# Reshaping a nanobody's interface with an ArsR/SmtB regulator

The target was a metalloregulator ArsR/SmtB family transcription factor from Ligilactobacillus.

Target sequence: MTIELLQKDQERAKIFKALSEVKRIEIIRYLYQSKSVHSCGDIETSLNMSKSNRSYHLKILQEVNLINVERQGQFKIISINEQPFHEFLPGFLESL

Starting nanobody, numbered sequentially along the chain: QVQLQESGGGLVQPGGSLRLSCAASGSVYSRGAMGWYRQTPGNQRELVATILPRSKTSYADSLKGRFTISRENAENTVYLQMNSLKPEDTAIYYCKYIEIGQGPGGIRYWGQGTQVTVSS

A model of the two together, with the target as the first chain:
């Protein structure tokens, strides 16, 4: 097993753990299908989530680079990062 | 890739109004956030206003009430209405577009800028 292959499998494991929750799959589906950036408030409203619940799940997704979070003025702007999905889970986003 | 074109700048007297436009063209992958920034010589660009795809807006605190950002329904043009202009509003105004990227941090585009001069 090469060092590169081991590192990729470690990244796969982190991604699978992050996606092992139905709510986080719902967030990814919402972000992907909208083809749009969103505020945190948009996520709360669209997915009927409390602020604490949303922050918890977004942090997990951000930590494995499945979403982008960027502050723009007073907004936290949330968007999907599609590259890890295409690299490690080809076809997954399209199945949602 | 996206190209941004600002327009509507110019010379105006204190207390006057200007409306800036920013038109996005090219291969738009997703609906992104758009914003206006301004820059004076020797300073960094500062945020003026931001608008999200669903028309949520945010403004720099010092500009609230005088400036209004809006977005065309077709989502390719954003406007900045500037009222009650003061000499300290003199700057180059830049449009920024943030789109969903296929890498970390998304993709950011900047326009070339349009000069606004408020002079008595």
């Amino acid at each position: 097993m090469t060092i590169e292959l081991l590192q990729k499998d470690q990244e796969r494991a982190k991604i699978f753990k992050a996606l092992s929750e139905v709510k986080r799959i719902e967030i990814i589906r919402y972000l992907y299908q909208s083809k749009s950036v969103h505020s945190c408030g948009d996520i709360e409203t669209s997915l009927n989530m409390s602020k604490s619940n949303r922050s918890y799940h977004l942090k997990i997704l951000q930590e494995v680079n499945l979403i982008n979070v960027e502050r723009q003025g007073q907004f936290k702007i949330i968007s999907i990062n599609e590259q890890p999905f295409h690299e490690f889970l080809p076809g997954f986003l399209e199945s949602l | 890739q996206v190209q941004l074109q600002e327009s509507g700048g110019g010379l105006v007297q204190p207390g006057g109004s200007l409306r800036l436009s920013c038109a996005a063209s090219g291969s738009v992958y997703s609906r992104g956030a758009m914003g206006w920034y301004r820059q004076t010589p020797g300073n960094q660009r500062e945020l003026v206003a931001t608008i999200l795809p669903r028309s949520k807006t945010s403004y720099a605190d010092s500009l609230k009430g005088r400036f209004t950002i809006s977005r065309e329904n077709a989502e390719n043009t954003v406007y900045l209405q500037m009222n009650s202009l003061k000499p300290e509003d003199t700057a180059i105004y830049y449009c920024k577009y943030i789109e969903i990227g296929q890498g970390p941090g998304g993709i950011r585009y900047w326009g070339q800028g349009t000069q606004v001069t408020v002079s008595s």

The structures and binding effects described here were predicted by a model, so experiments might show something different.

## The nanobody's loops along the target's strands

The first step was P104G in CDR3, and with it the predicted association with the target seemed to deteriorate. Binder Pro104 had only grazed target Asn68 and Asn81, yet the variant could not be placed reliably on the target. Proline restricts a backbone and glycine frees it, so the cost may have come from a looser loop.

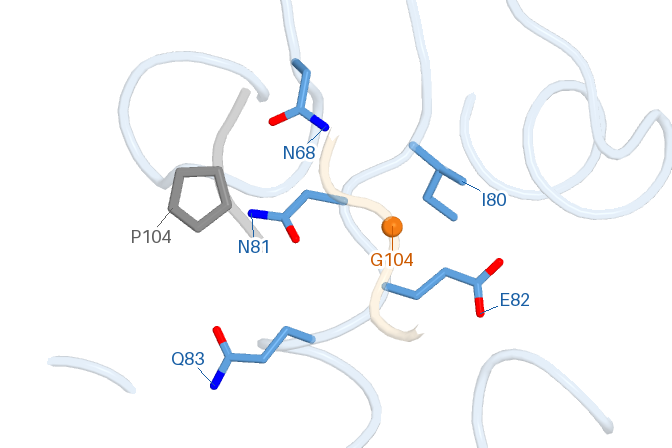
P104G laid onto the parent's pose near target Asn68, Asn81 and Gln83, with the old side chain gray, the new one orange and target residues blue. Here and below, any dashes link polar atoms that lie close in one sampled model; the discussion ignores those that don't recur across predictions.

One would expect the next variant, A33V/I98L, to bind more weakly than the parent sequence, meaning the best design so far. Binder Ala33 had lightly touched target Val37 and Ile77, while Ile98 brushed those residues plus Glu70 and Gln72. The variant's binding position was uncertain, and this step alone could not separate the two changes.

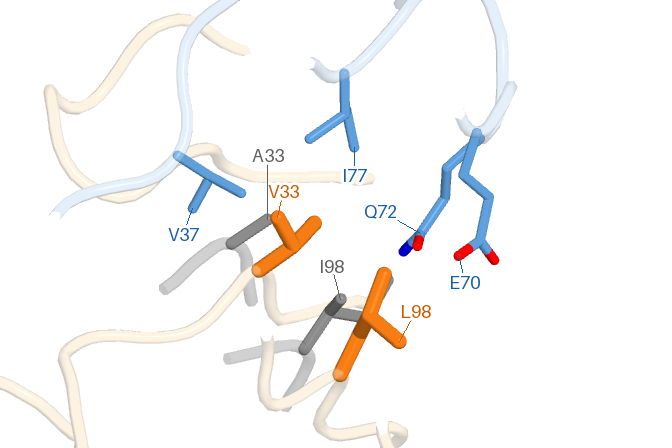
A33V/I98L beside target Val37, Glu70, Gln72 and Ile77.

For P53S/S58R in CDR2, predicted affinity was lower than the parent's. Binder Pro53 had rested against target Val37, and Ser58 against target Phe75. No dependable complex emerged. Serine may have offered the valine too little nonpolar surface, or arginine may have been too long for the space beside the ring.

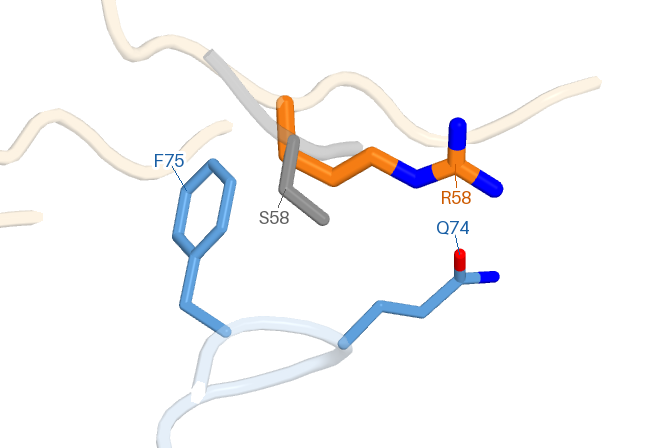
S58R beside target Gln74 and Phe75.

Swapping in G103W gave a weaker predicted binder. Binder Gly103 had made slight contact with target Asn68, Asn81 and Gln83, and the tryptophan variant had no well-defined fit. This version of CDR3 may have been unable to accommodate a large ring in place of glycine.

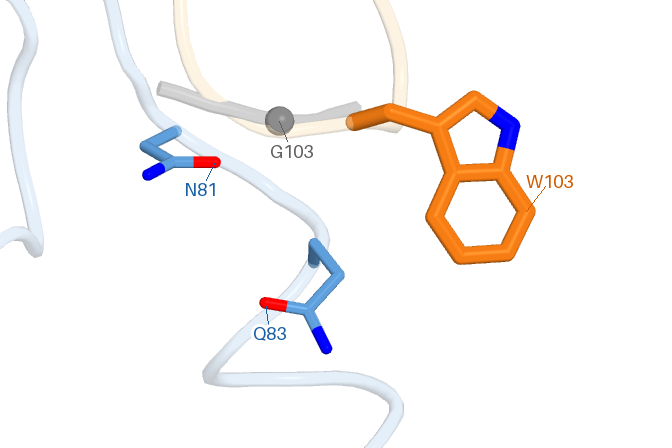
G103W near target Asn81 and Gln83.

With P53L/G103S, the modelled association appeared to weaken. The changes replaced the proline lying against target Val37 and the glycine near target Asn81 and Gln83, and left the binding geometry unresolved. Leucine kept position 53 nonpolar, so proline's shape may have mattered, although the serine could equally have been responsible.

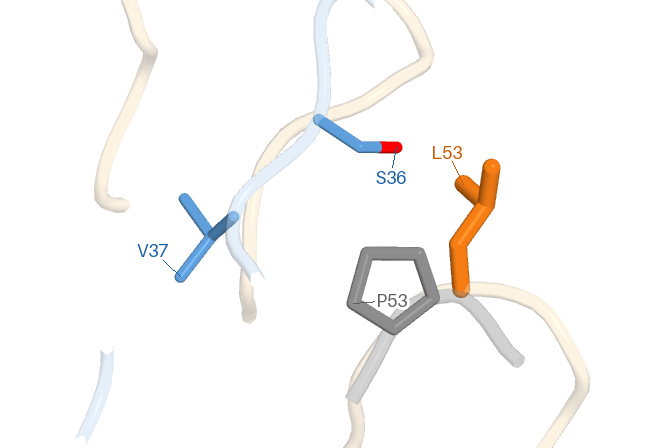
P53L beside target Ser36 and Val37.

G101N/G105P was expected to hold the target less tightly than the parent sequence. Binder Gly101 had skimmed target Ile80, Asn81 and Glu82, and the Gly105 backbone had hydrogen-bonded to target Asn68. The variant lacked a convincing placement. Proline has no backbone NH and few available conformations, which could have disrupted that bond, but its effect was not isolated.

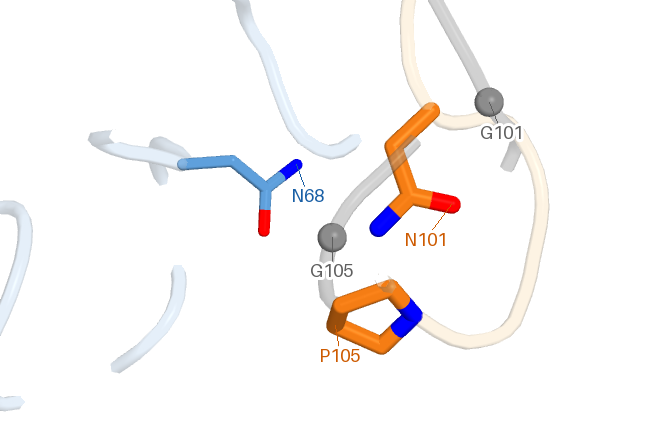
G101N/G105P near target Asn68.

## CDR1 and CDR2 around target Val37 and Phe75

The computed affinity of R31Q/L52H/P53L fell below the parent's. Binder Arg31 had paired its backbone with those of target Lys35 and Val37. Leu52 had nestled against target Ser39, Phe75 and Ile77, with Pro53 against Val37. A polar histidine on this largely hydrophobic patch was a plausible cause, but three changes and no trustworthy structure left the question open.

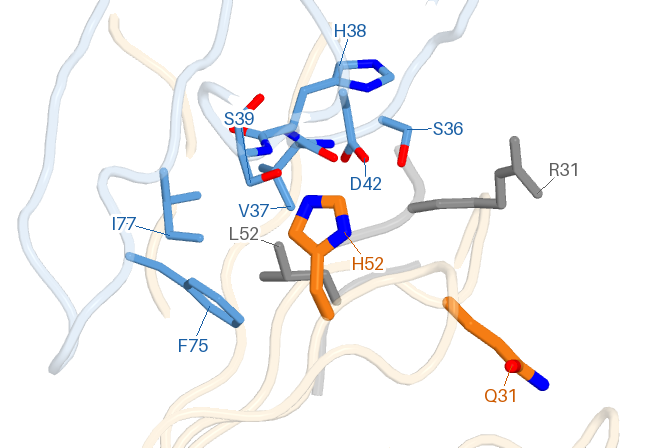
L52H and R31Q with target Ser36, Val37, Ser39, Phe75 and Ile77.

Introducing A33V/L52Y left the nanobody a weaker binder in the prediction. Both changes added bulk near target Ile77, where binder Ala33 had made light contact and Leu52 had fitted closely. The variant found no clear seat on the target, possibly because of crowding.

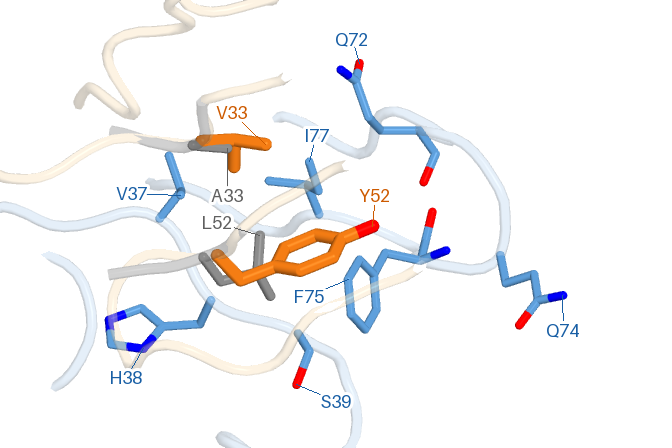
A33V/L52Y laid onto the parent's pose near target Val37, Ser39, Phe75 and Ile77.

With K56F/T57W/I100E, the predicted association seemed to worsen. Binder Lys56 had formed a salt bridge with target Asp42, hydrogen-bonded to Ser39 and lain against Phe75, a ring that binder Thr57 only brushed. Ile100 had leaned on target Lys35 and Ser79.

The new contacts could not be assigned with confidence. Phenylalanine cannot supply lysine's polar bonds, tryptophan adds bulk, and glutamate puts a charge where a nonpolar side chain had been, so any of them might have hurt. The starting nanobody remained the parent sequence.

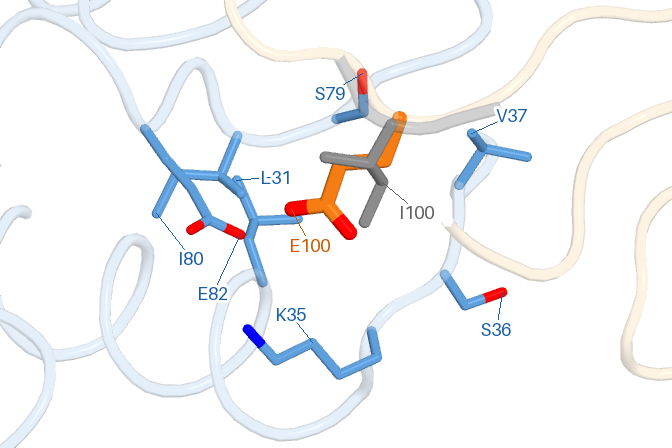
I100E among target Lys35, Ser36, Ser79, Ile80 and Glu82.

## The base of CDR3 and the CDR1 backbone

One would expect I98L, made on its own, to bind far more tightly than the parent sequence. Where binder Ile98 had only brushed the target, Leu98 settled against target Glu70 and Ile77. The two side chains are the same size, but leucine branches farther from the backbone, which probably put its methyl groups within better reach of this surface.

I98L was carried forward. The result also pointed to Val33 as the liability in the earlier A33V/I98L pair.

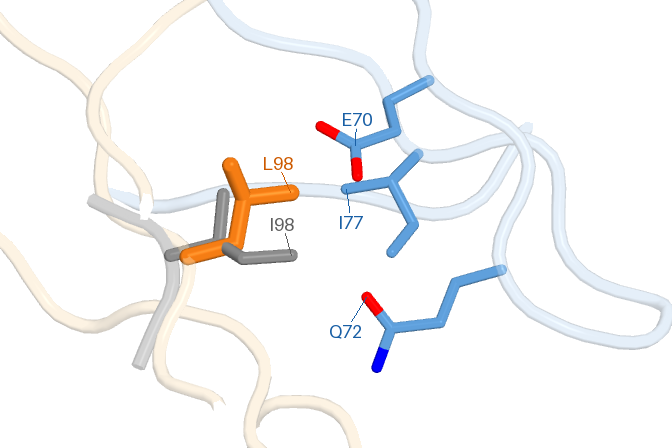
I98L beside target Glu70, Gln72 and Ile77.

For G32A/K96R, predicted affinity was far lower than that of the new parent. Binder Lys96 had made a salt bridge with target Glu70 and a hydrogen bond to Gln72, while Gly32 just reached target Val37. The variant could not be positioned reliably. Since arginine kept the charge, its broader head group or the added methyl at position 32 was a likelier problem.

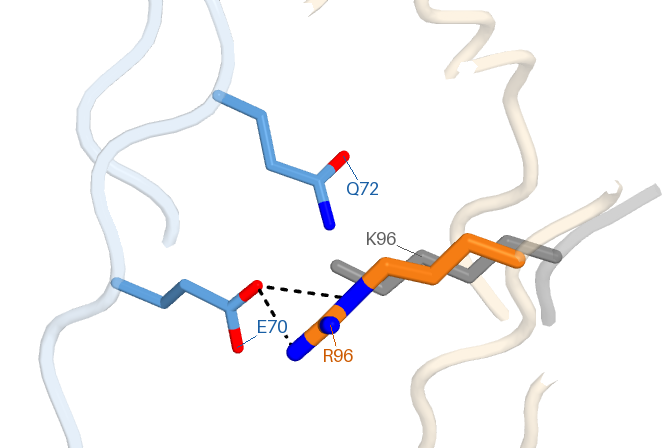
K96R near target Glu70 and Gln72.

Swapping in R31L/Q102R produced a stronger predicted binder. Leu31 kept the backbone hydrogen bonds that Arg31 had made to target Lys35, Ser36 and Val37, along with its close fit against Ser36. Binder Arg102, like the glutamine before it, made only glancing contacts around target Glu82 and Gln83.

Nearby, binder Gly101 gained backbone-to-backbone hydrogen bonds with target Ile80 and Glu82, while Ile100 lost its packing against target Lys35. A better alignment of CDR3 may have explained the gain, though neither change could be credited alone. Both joined the parent sequence.

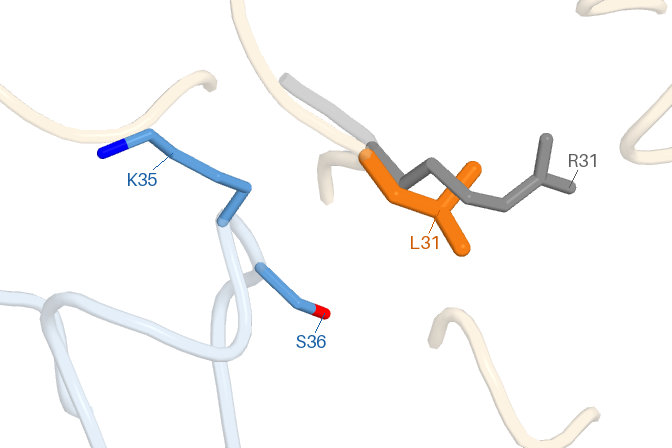
R31L beside target Lys35 and Ser36.

## CDR3 across target Glu70, Ile77 and Gln83

With P104G in this background, the modelled association seemed to slip. Binder Pro104 had grazed target Gln83, and glycine similarly grazed Asn81 and Gln83. The losses lay farther away, where binder Ser30, Leu47 and Ser58 no longer sat against target Lys35, Gln72 and Gln74, respectively. A more flexible loop may have altered how the whole nanobody rested.

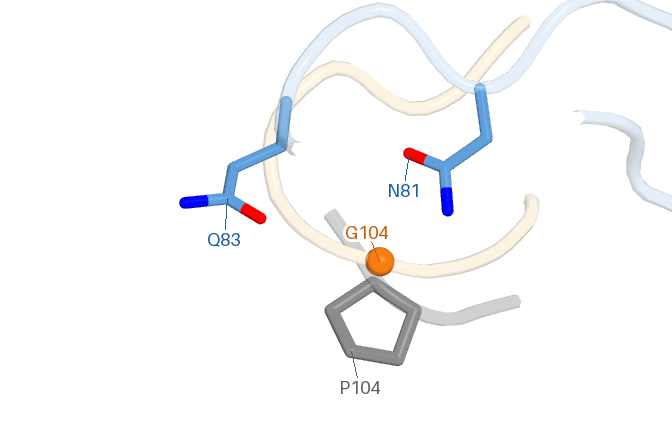
P104G near target Asn81 and Gln83.

L98T was expected to bind much more weakly than the parent sequence. Threonine gained a hydrogen bond to target Gln72 but gave up leucine's packing against Glu70 and Ile77. In CDR1, Tyr29 and Ser30 lost their close contact with target Lys35, and Leu31 lost its backbone bond to target Ser36. The new polar bond apparently could not make up for leucine's shape and nonpolar surface.

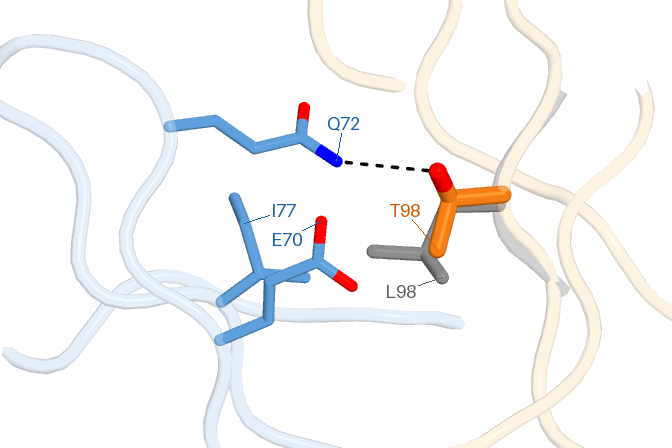
L98T beside target Glu70, Gln72 and Ile77.

The computed affinity of K56Q/G101H was far below the parent's. Binder Gln56 still reached target Ser39 and Phe75, but the salt bridge to Asp42 became an ordinary hydrogen bond. His101 made only loose contacts and lacked glycine's backbone bonds to target Ile80 and Glu82. The missing charge, the broken backbone pairing or both could have caused the drop.

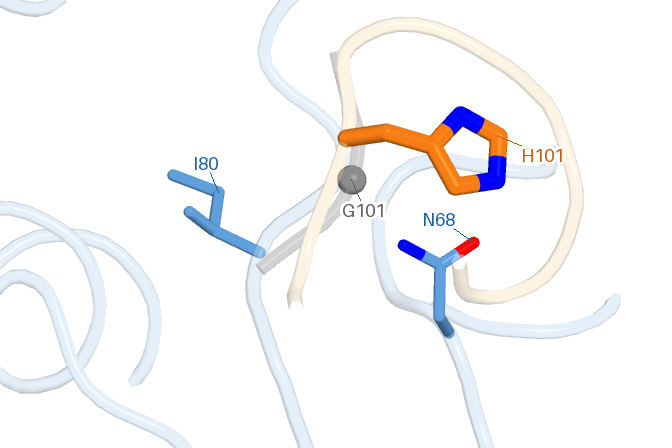
G101H near target Asn68 and Ile80.

Putting in L98N made the nanobody a far weaker binder in the model, with no dependable bound arrangement. Asparagine branches where leucine does but ends in a polar amide. Together with the threonine result, this suggested that the contact with target Glu70 and Ile77 needed hydrophobic character as well as reach.

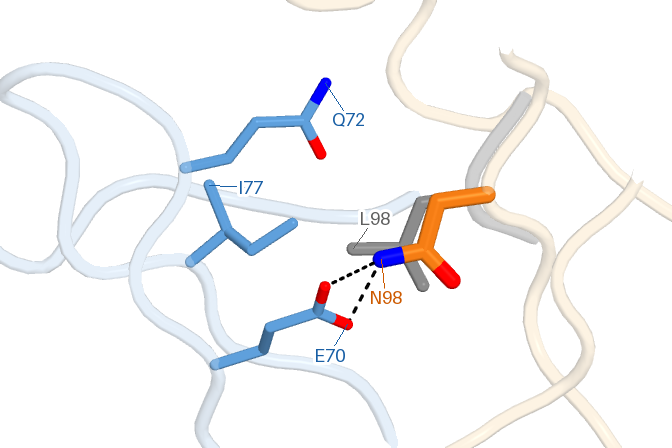
L98N beside target Glu70, Gln72 and Ile77.

## The tip of CDR3

With G103W/P104G/G106N, the predicted association seemed to improve. Binder Gly106 had made no steady contact, whereas Asn106 lay against target Asn68 and hydrogen-bonded to Glu70 and Ser79, polar partners well suited to an amide. Position 103 went from grazing target Gln83 to resting a tryptophan ring on His86, while position 104 stayed peripheral.

In exchange, binder Leu47 lost its packing with target Gln72, Lys96 its salt bridge with target Glu70, and Gly101 its backbone bond with target Ile80. G103W and P104G had each fared worse alone in earlier backgrounds, which made Asn106 a tempting explanation. It was never tested alone, however, and Gly104 may have given the tryptophan freedom to fit. All three changes were carried forward.

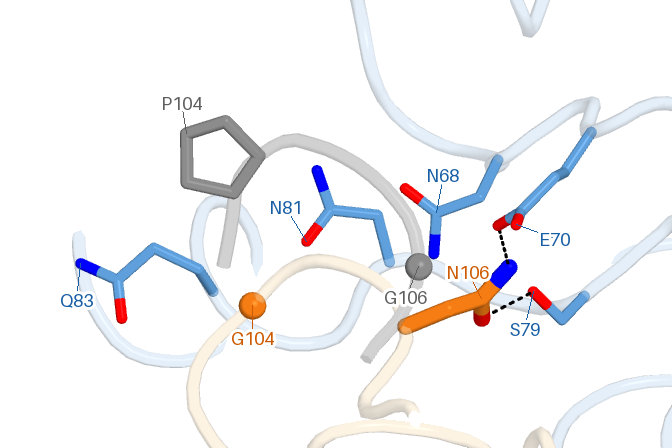
G106N and P104G with target Asn68, Glu70, Ser79, Asn81 and Gln83.

One would expect G32Y/R102K/G105H to bind far more weakly than this parent sequence. The backbones of binder Arg102 and Gly105 had hydrogen-bonded to target His86 and Asn81, respectively, and Gly32 had lightly touched target Val37. No reliable complex emerged. Replacing two glycines with rings may have crowded the interface or strained the loops, though a cost from lysine could not be excluded.

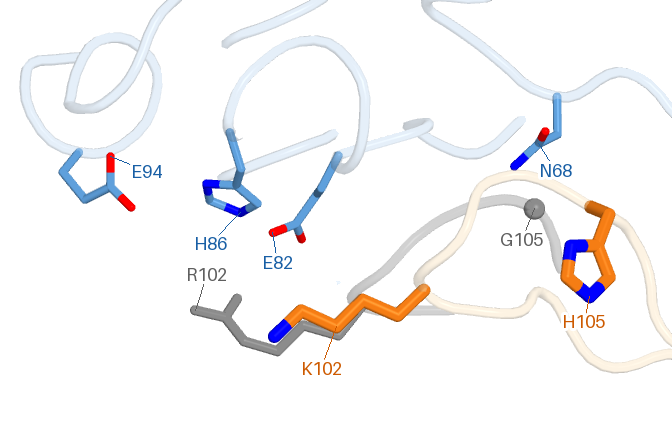
R102K and G105H with target Asn68, Glu82, His86 and Glu94.

## What the target asked of a binder

The best design overall carried R31L/I98L/Q102R/G103W/P104G/G106N. It was predicted to bind far better than the starting nanobody, and its interface was modelled with confidence.

Final sequence: QVQLQESGGGLVQPGGSLRLSCAASGSVYSLGAMGWYRQTPGNQRELVATILPRSKTSYADSLKGRFTISRENAENTVYLQMNSLKPEDTAIYYCKYLEIGRWGGNIRYWGQGTQVTVSS

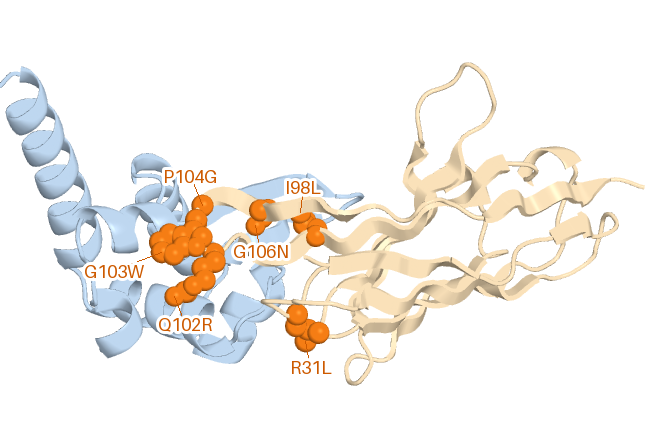
The final complex, with the target pale blue, the binder pale orange and side chains that differ from the start shown as orange spheres.

The predictions most clearly favored leucine at binder position 98, against target Glu70 and Ile77, where isoleucine, threonine and asparagine all did much worse. In CDR2 they favored keeping nonpolar Leu52 and Pro53 on the target patch of Val37, Phe75 and Ile77, and positively charged Lys56 beside target Asp42, although these positions were only varied in combinations.

Backbone hydrogen bonds tied binder position 31 to target Lys35 and Val37, with either arginine or leucine as the side chain. Polar side chains added further links, from binder Tyr29 to target Lys35 and Glu82, from Thr50 and Lys96 to target Gln72, and from Arg108 to target Glu70. At the CDR3 tip, the predictions favored a combination of aromatic Trp103 against target His86, flexible Gly104, and the Asn106 amide bonded to target Glu70 and Ser79.

The predictions disfavored polar residues at binder position 98 and the removal of Pro104 on its own. They also went against variants that enlarged Ala33 or the glycines at 32, 101 and 105, or that removed the charge at 56. The evidence at the glycines and at 56 came only from combined changes, so it supported caution more than a firm rule.